# Side-chain swaps in a minibinder for a bacterial methyltransferase

Our target is a methyltransferase family protein from Prosthecobacter fusiformis.

Target sequence: MLQKIGQRDMVAELGVNQGDFSQEILNISRPAVLHLVDIWGSERFHEGLFNEVQDKFKTEIERQAVRIHRKLSTEAASDFEDEYFDMIYIDTDHSYNTTRDELTAYSTKVKSDGIIAGHDYSMGNWIKAYRYGVIEAVHEFCIKYNWEILYLTADTLESQSFAIRRIVKD

Starting binder: ERRLRIRGIIIPFGDEVEVVEVDENGELIPSSLERYPVRRSRKRRRPLTPEEVLEVAREVLYLARVRPVR

Predicted structure:
Amino acid sequence: MLQKIGQRDMVAELGVNQGDFSQEILNISRPAVLHLVDIWGSERFHEGLFNEVQDKFKTEIERQAVRIHRKLSTEAASDFEDEYFDMIYIDTDHSYNTTRDELTAYSTKVKSDGIIAGHDYSMGNWIKAYRYGVIEAVHEFCIKYNWEILYLTADTLESQSFAIRRIVKD
Amino acid sequence: ERRLRIRGIIIPFGDEVEVVEVDENGELIPSSLERYPVRRSRKRRRPLTPEEVLEVAREVLYLARVRPVR
Repeated sequence: MLQKIGQRDMVAELGVNQGDFSQEILNISRPAVLHLVDIWGSERFHEGLFNEVQDKFKTEIERQAVRIHRKLSTEAASDFEDEYFDMIYIDTDHSYNTTRDELTAYSTKVKSDGIIAGHDYSMGNWIKAYRYGVIEAVHEFCIKYNWEILYLTADTLESQSFAIRRIVKD
Repeated sequence: ERRLRIRGIIIPFGDEVEVVEVDENGELIPSSLERYPVRRSRKRRRPLTPEEVLEVAREVLYLARVRPVR
């Protein structure tokens, strides 16, 4: 999906974890600035992940091609001016409530021709203790705010991904 | 009523990715089918025929349209 979308200048990743997908964004989308947004909780394990990300992108951080926002994604939205991003990638906790709130908060932060994309476009997993809600949140958002699904990946070996954009009006 | 619009389906398989577009009426556009190489190859199934690609894409569109869970 990133290859089909092509190069984008101002990009955010919501939900970073250890930075593996962040590296793919740098390699494929080749942004001018990549903003990394994650809480990286206060537990010892999460401190290790945060330090690992800082080390992984040390050079890019020094030249300001990567910028870190260690806070909740919905809180970080206020760090950005309206219509700043060309693309936002959502890979946080995959819940309905969080995805809905992220879509709402970041829709104003993306340019009029900007893209919001994400992972785990799937139905809830009843076997796990946590129910995914990405499908519901994305569908409701698109219908309510007049957005369309630009791309939807087929289910093969991994969960589906989505990309959405505003529907152009006459 | 308002309907969810889907403009393209991406079907990864093997060392290639297939992309097919959807028209204003929600129908697949077979002439829009494109192939892209995958930079990272993995053990996978054999490549699909164009008809198999379109059938997968139809199933994806159907499921996305009939199952908004809310």

Every structure and effect on binding here is a computed prediction, not a laboratory measurement.

1. Under p.Leu4Met and p.Arg5Ser, the interface is predicted to weaken. In the starting binder, our baseline, Leu4 rests against target His139, Cys142 and Ile149, while Arg5 forms a salt bridge with target Glu148. The mutant has no reliable pose, and we cannot separate the swaps' effects.

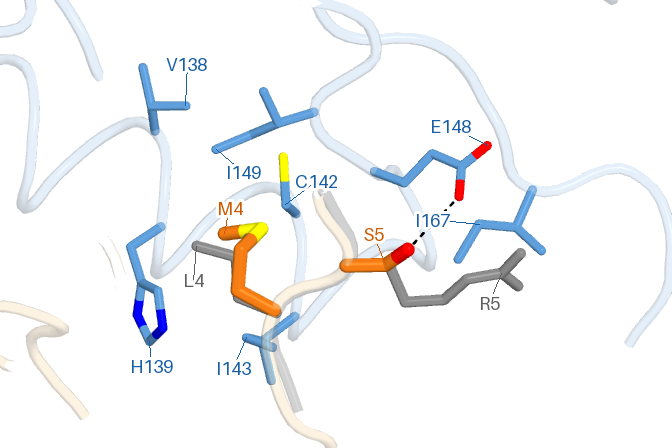
Swaps p.Leu4Met and p.Arg5Ser near target His139 and Glu148, with old side chains gray, new ones orange and target residues blue. Throughout, dashed lines are the polar contacts of just the one model drawn; a bond that most other predictions lack is treated as absent in the text.

2. Applied alone, p.Leu4Ile yields a binder predicted to match the baseline. Isoleucine reaches the same target residues as leucine, so this patch seems to accept either hydrophobic shape. We keep leucine.

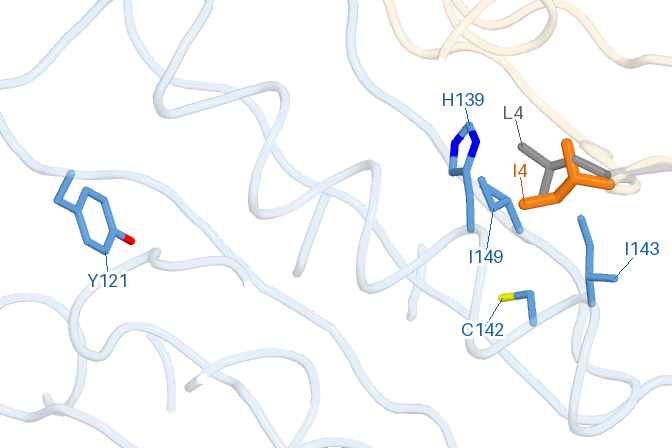
Swap p.Leu4Ile with target His139, Cys142 and Ile149.

3. After p.Pro12Tyr, the binder shows a predicted gain in affinity. Proline only grazes the target. Tyrosine lies against target Thr153 and Asp155 and hydrogen-bonds to the backbones of Met1 and Ala154. Unlike proline, it has a backbone NH, which probably helps extend the pairing between binder and target strands. Binder Arg42 also gains a salt bridge to target Asp155. This becomes the baseline.

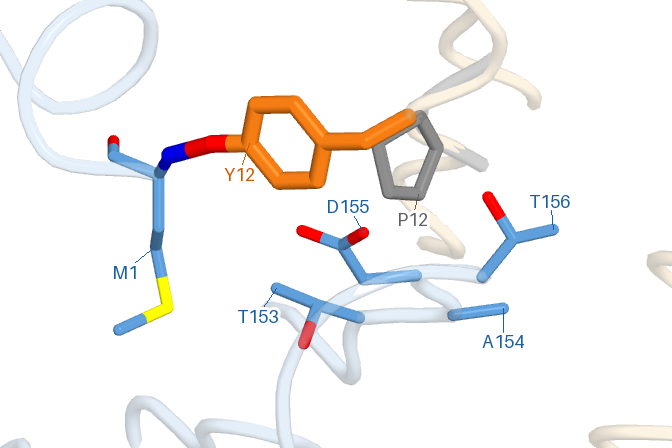
Swap p.Pro12Tyr with target Met1, Thr153, Ala154 and Asp155.

4. The shortening swap p.Ile10Val leaves predicted binding about as it is. Valine loses target Met1 and Lys4 but retains Tyr151, Thr153 and the backbone bonds to Leu152 and Ala154, which may matter more. Isoleucine stays.

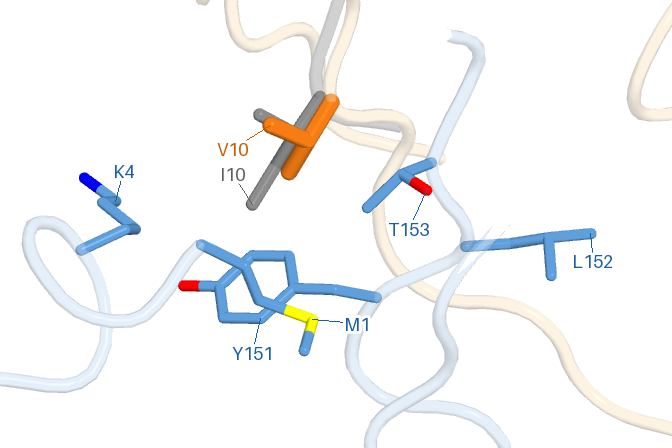
Swap p.Ile10Val with target Met1, Lys4, Tyr151 and Thr153.

5. For the p.Ile6Asn mutant, modelled binding deteriorates. Isoleucine sits against target Ile149, whereas asparagine finds no lasting partner and the binder adopts a different pose. A polar amide probably cannot replace that hydrophobic contact.

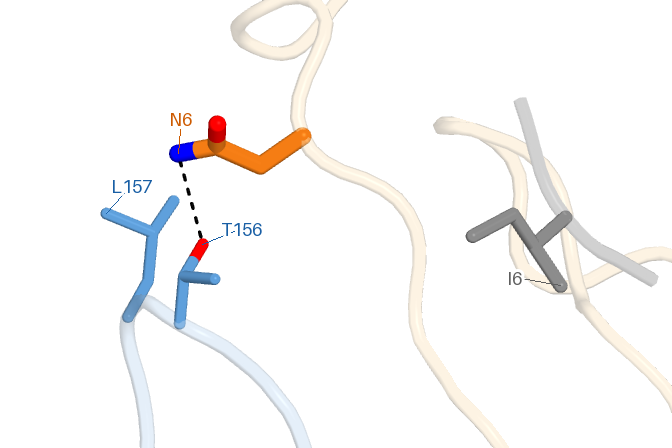
Swap p.Ile6Asn with target Thr156 and Leu157, the old binder overlaid on the new pose.

6. Under p.Arg5Gln, p.Arg7Gln and p.Tyr12Trp, we expect a weaker interface. The glutamines keep their backbone bonds to target Ile149, but the salt bridges to Glu148 vanish, with Gln7 offering a neutral hydrogen bond instead. Tryptophan loses tyrosine's bond to target Met1 and its contact with Thr153. Any of these losses could contribute.

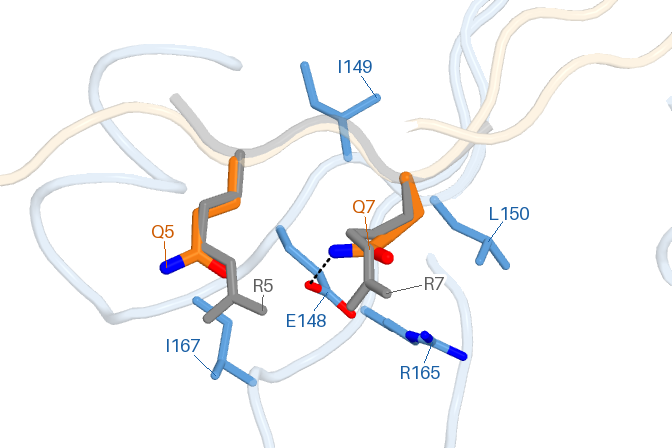
Swaps p.Arg5Gln and p.Arg7Gln with target Glu148, Ile149 and Leu150.

7. Together, p.Arg39Asn and p.Arg67Tyr yield a binder predicted to be tighter. Asn39 holds on to target Gln3 but gives up Ile28. Arg67 only brushes target His139, while Tyr67 settles against Met123 and Ile135. A ring suits those hydrophobic side chains, a plausible but unisolated source of the gain. Both swaps enter the baseline.

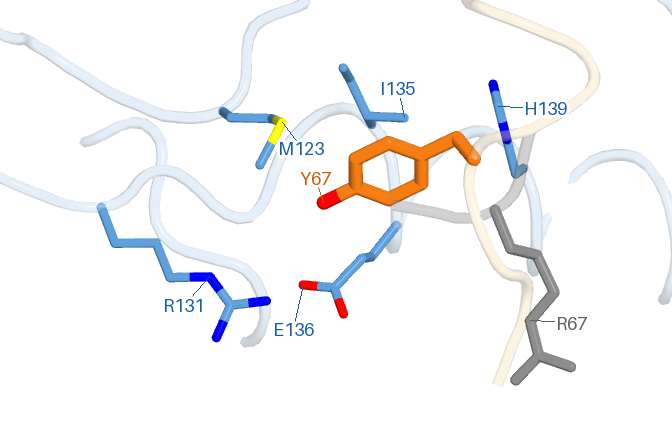
Swap p.Arg67Tyr with target Met123, Ile135 and His139.

8. After p.Pro68Ala, predicted affinity falls below the baseline. Proline has no steady target partner, and alanine picks up His139. Elsewhere, though, binder Ile6, Val19 and Pro37 lose contacts with target Leu152, Lys4 and Gln3, respectively. Perhaps proline's rigidity helps seat the binder.

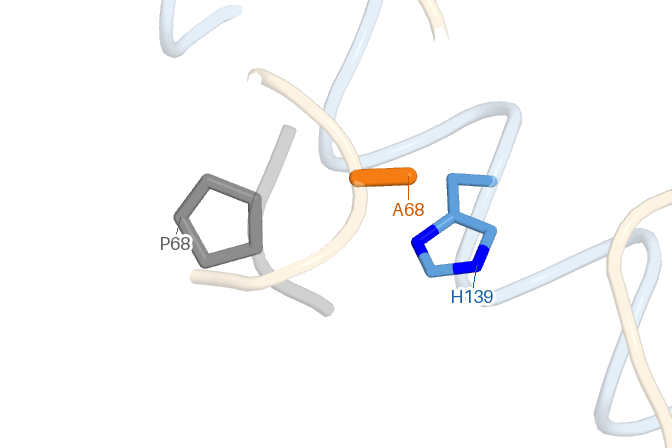
Swap p.Pro68Ala with target His139.

9. The conservative swap p.Ile11Val weakens computed binding. Either side chain merely skims target Ala154, so local contacts explain little. Binder Ile10 loses target Lys4 and Pro37 loses Gln3, suggesting an indirect effect.

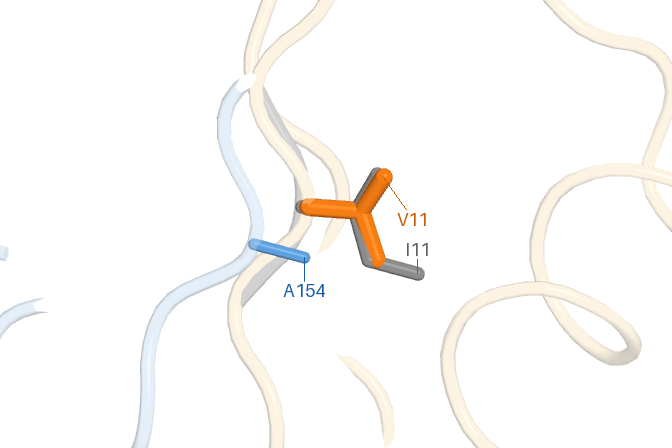
Swap p.Ile11Val with target Ala154.

10. For the p.Arg45Gly mutant, binding probably persists unchanged. Neither residue at this loop position engages the target steadily, which fits the outcome. The baseline keeps arginine.

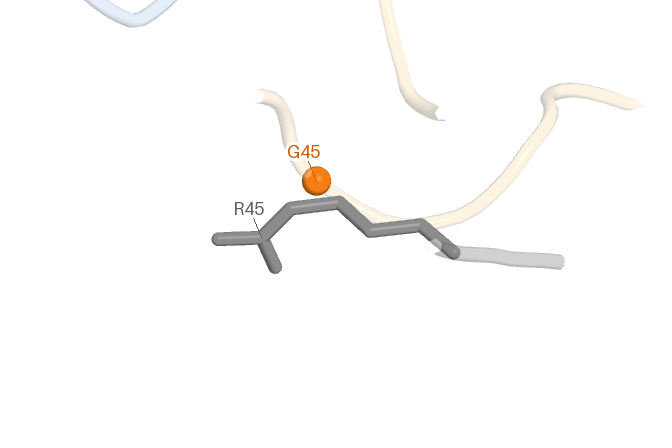
Swap p.Arg45Gly, the old binder overlaid on the new pose, with no target residue close enough to draw.

11. Under p.Asn39Arg, p.Lys43Arg and p.Pro68Ala, the modelled interface becomes weaker. Position 39 keeps target Gln3, and position 43 has no steady partner before or after. Ala68 again meets target His139, while binder Arg42 loses target Leu157. We suspect the alanine, since it is unfavorable alone.

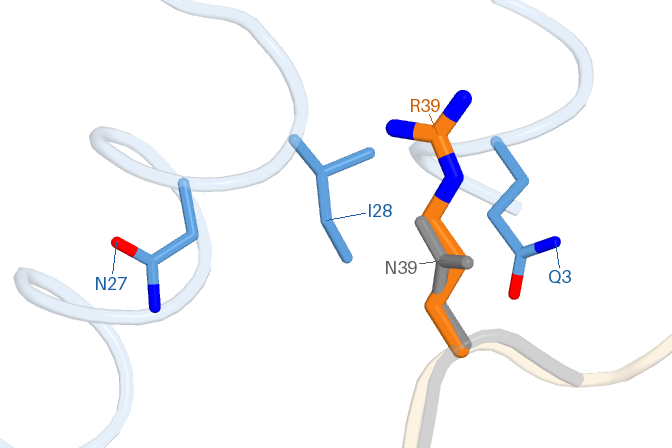
Swap p.Asn39Arg with target Gln3, Asn27 and Ile28.

12. Applied together, p.Glu16Val, p.Asn39Arg and p.Lys43Arg yield a tighter binder in the prediction. Position 39 still holds target Gln3, and positions 16 and 43 make no lasting target contact, so the contacts leave the gain unexplained. Valine might stabilize its own strand, but no mutant isolates it. All three swaps join the baseline.

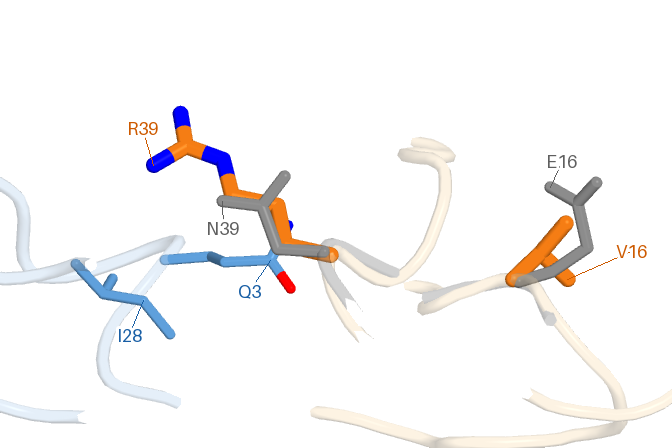
Swaps p.Asn39Arg and p.Glu16Val, with target Gln3 and Ile28.

13. After p.Gly8Ala, p.Ile11Val and p.Tyr62Arg, we see a predicted loss in affinity. Ala8 retains glycine's backbone bonds to target Leu150 and Leu152 and adds contact with Tyr151. Val11 still skims target Ala154, and position 62 stays off the interface. The valine is already unfavorable alone, so we cannot single out the alanine.

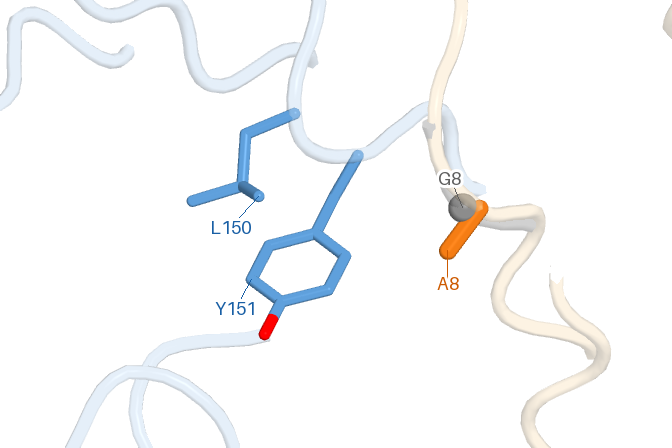
Swap p.Gly8Ala with target Leu150 and Tyr151.

14. The helix swap p.Ala64Ile weakens predicted binding. Alanine sits lightly beside target Tyr121, His139 and Leu152, while isoleucine presses against Leu152. The space may be too tight for a branched side chain, even a hydrophobic one.

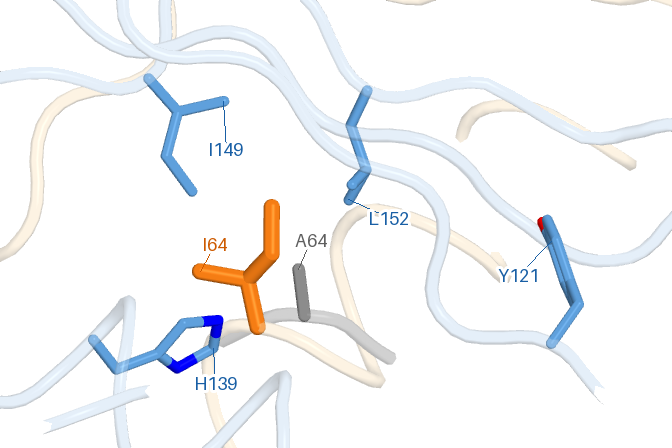
Swap p.Ala64Ile with target Tyr121, His139 and Leu152.

15. For the p.Val60Tyr mutant, binding probably deteriorates. Valine nestles against target Leu152, but tyrosine reaches Ala154 and Gln160 instead. The large ring apparently trades a close hydrophobic fit for less useful contacts.

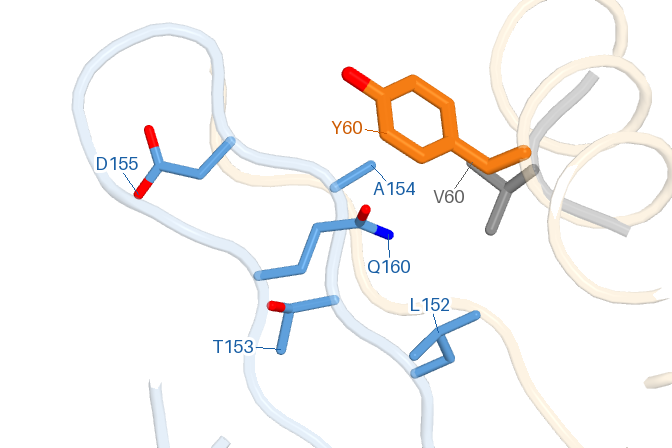
Swap p.Val60Tyr with target Leu152, Ala154 and Gln160.

16. Under p.Val38Ala and p.Arg70Met, the predicted interface is neither stronger nor weaker. Position 38 remains marginal to target Gln3. Met70 loses arginine's salt bridge to target Glu136, but also avoids the like charge of Arg131, and these effects may cancel. We keep neither swap.

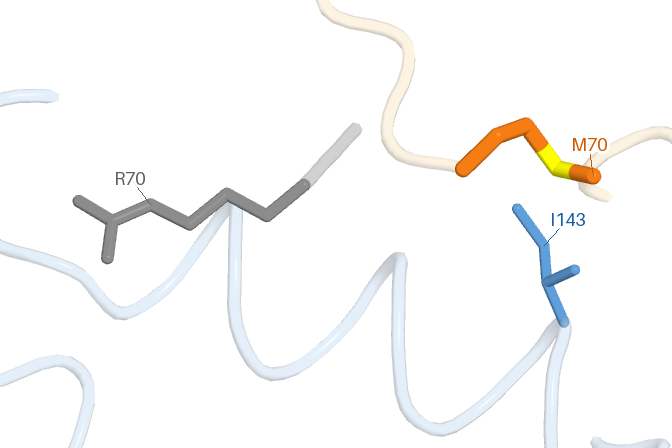
Swap p.Arg70Met with target Ile143, the old binder overlaid on the new pose.

17. Combined, p.Gly8Ala, p.Val19Ile and p.Val53Ala yield a binder predicted to be far looser. Ala8 again meets target Tyr151, position 19 keeps target Lys4, and binder Arg42 loses its salt bridge to target Asp155. Position 53 has no steady target contact, though shrinking it might loosen the binder's fold. The contacts do not clearly explain so large a drop.

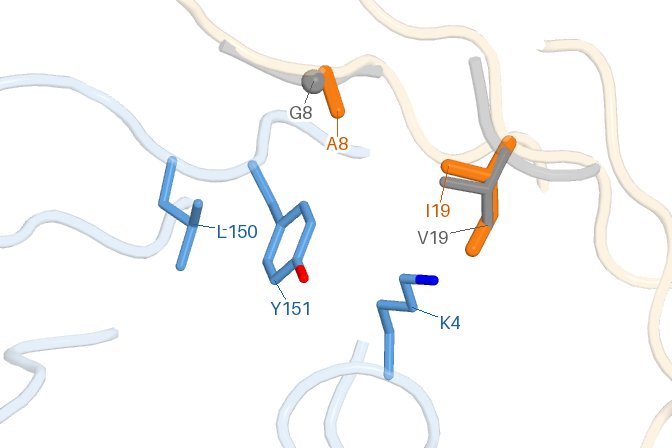
Swaps p.Gly8Ala and p.Val19Ile with target Lys4, Leu150 and Tyr151.

18. After p.Gly8Ala and p.Pro68Ala, computed affinity drops below the baseline. The alanines add contacts with target Tyr151 and His139, respectively, including a hydrogen bond at His139. Yet binder Ile6 loses target Leu152, Val19 loses Lys4, and Tyr67 loses Met123. Much of this echoes p.Pro68Ala alone, so the role of Ala8 remains uncertain.

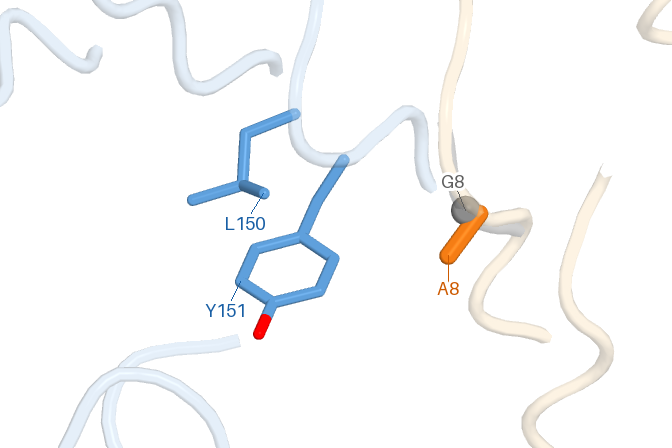
Swap p.Gly8Ala beside target Leu150 and Tyr151.

The best design overall is mutant 12, which carries p.Pro12Tyr, p.Glu16Val, p.Lys43Arg and p.Arg67Tyr, with Arg39 restored. It is predicted to bind far better than the start, through a confidently modelled interface.

Final binder: ERRLRIRGIIIYFGDVVEVVEVDENGELIPSSLERYPVRRSRRRRRPLTPEEVLEVAREVLYLARVYPVR

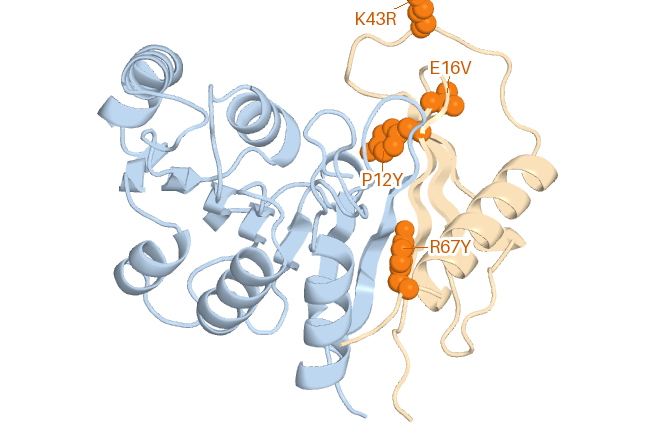
The final complex, target pale blue and binder pale orange, with side chains that differ from the start as orange spheres.

So what does this target want? The predictions favor a binder whose residues 5 to 12 pair, backbone to backbone, with the target strand from Ile149 to Ala154. Along this stretch, they favor arginines at 5 and 7 facing target Glu148, and tyrosine at 12 reaching target Met1. They also favor hydrophobic side chains: leucine or isoleucine at 4, isoleucine at 6 and 11, and isoleucine or valine at 10.

Around that strand, the preferred binder keeps compact Val60 and Ala64 beside target Leu152, sets Tyr67 against target Met123 and Ile135, and retains Pro68. Its Glu34, Arg40 and Arg42 supply salt bridges, though none is swapped here.

The predictions argue against a polar residue at 6, bulk at 60 or 64, and alanine at 68. Removing Arg5, Arg7 or Gly8 also looks risky, although we see those swaps only in combinations. Above all, a new contact need not improve predicted binding when established ones slip away.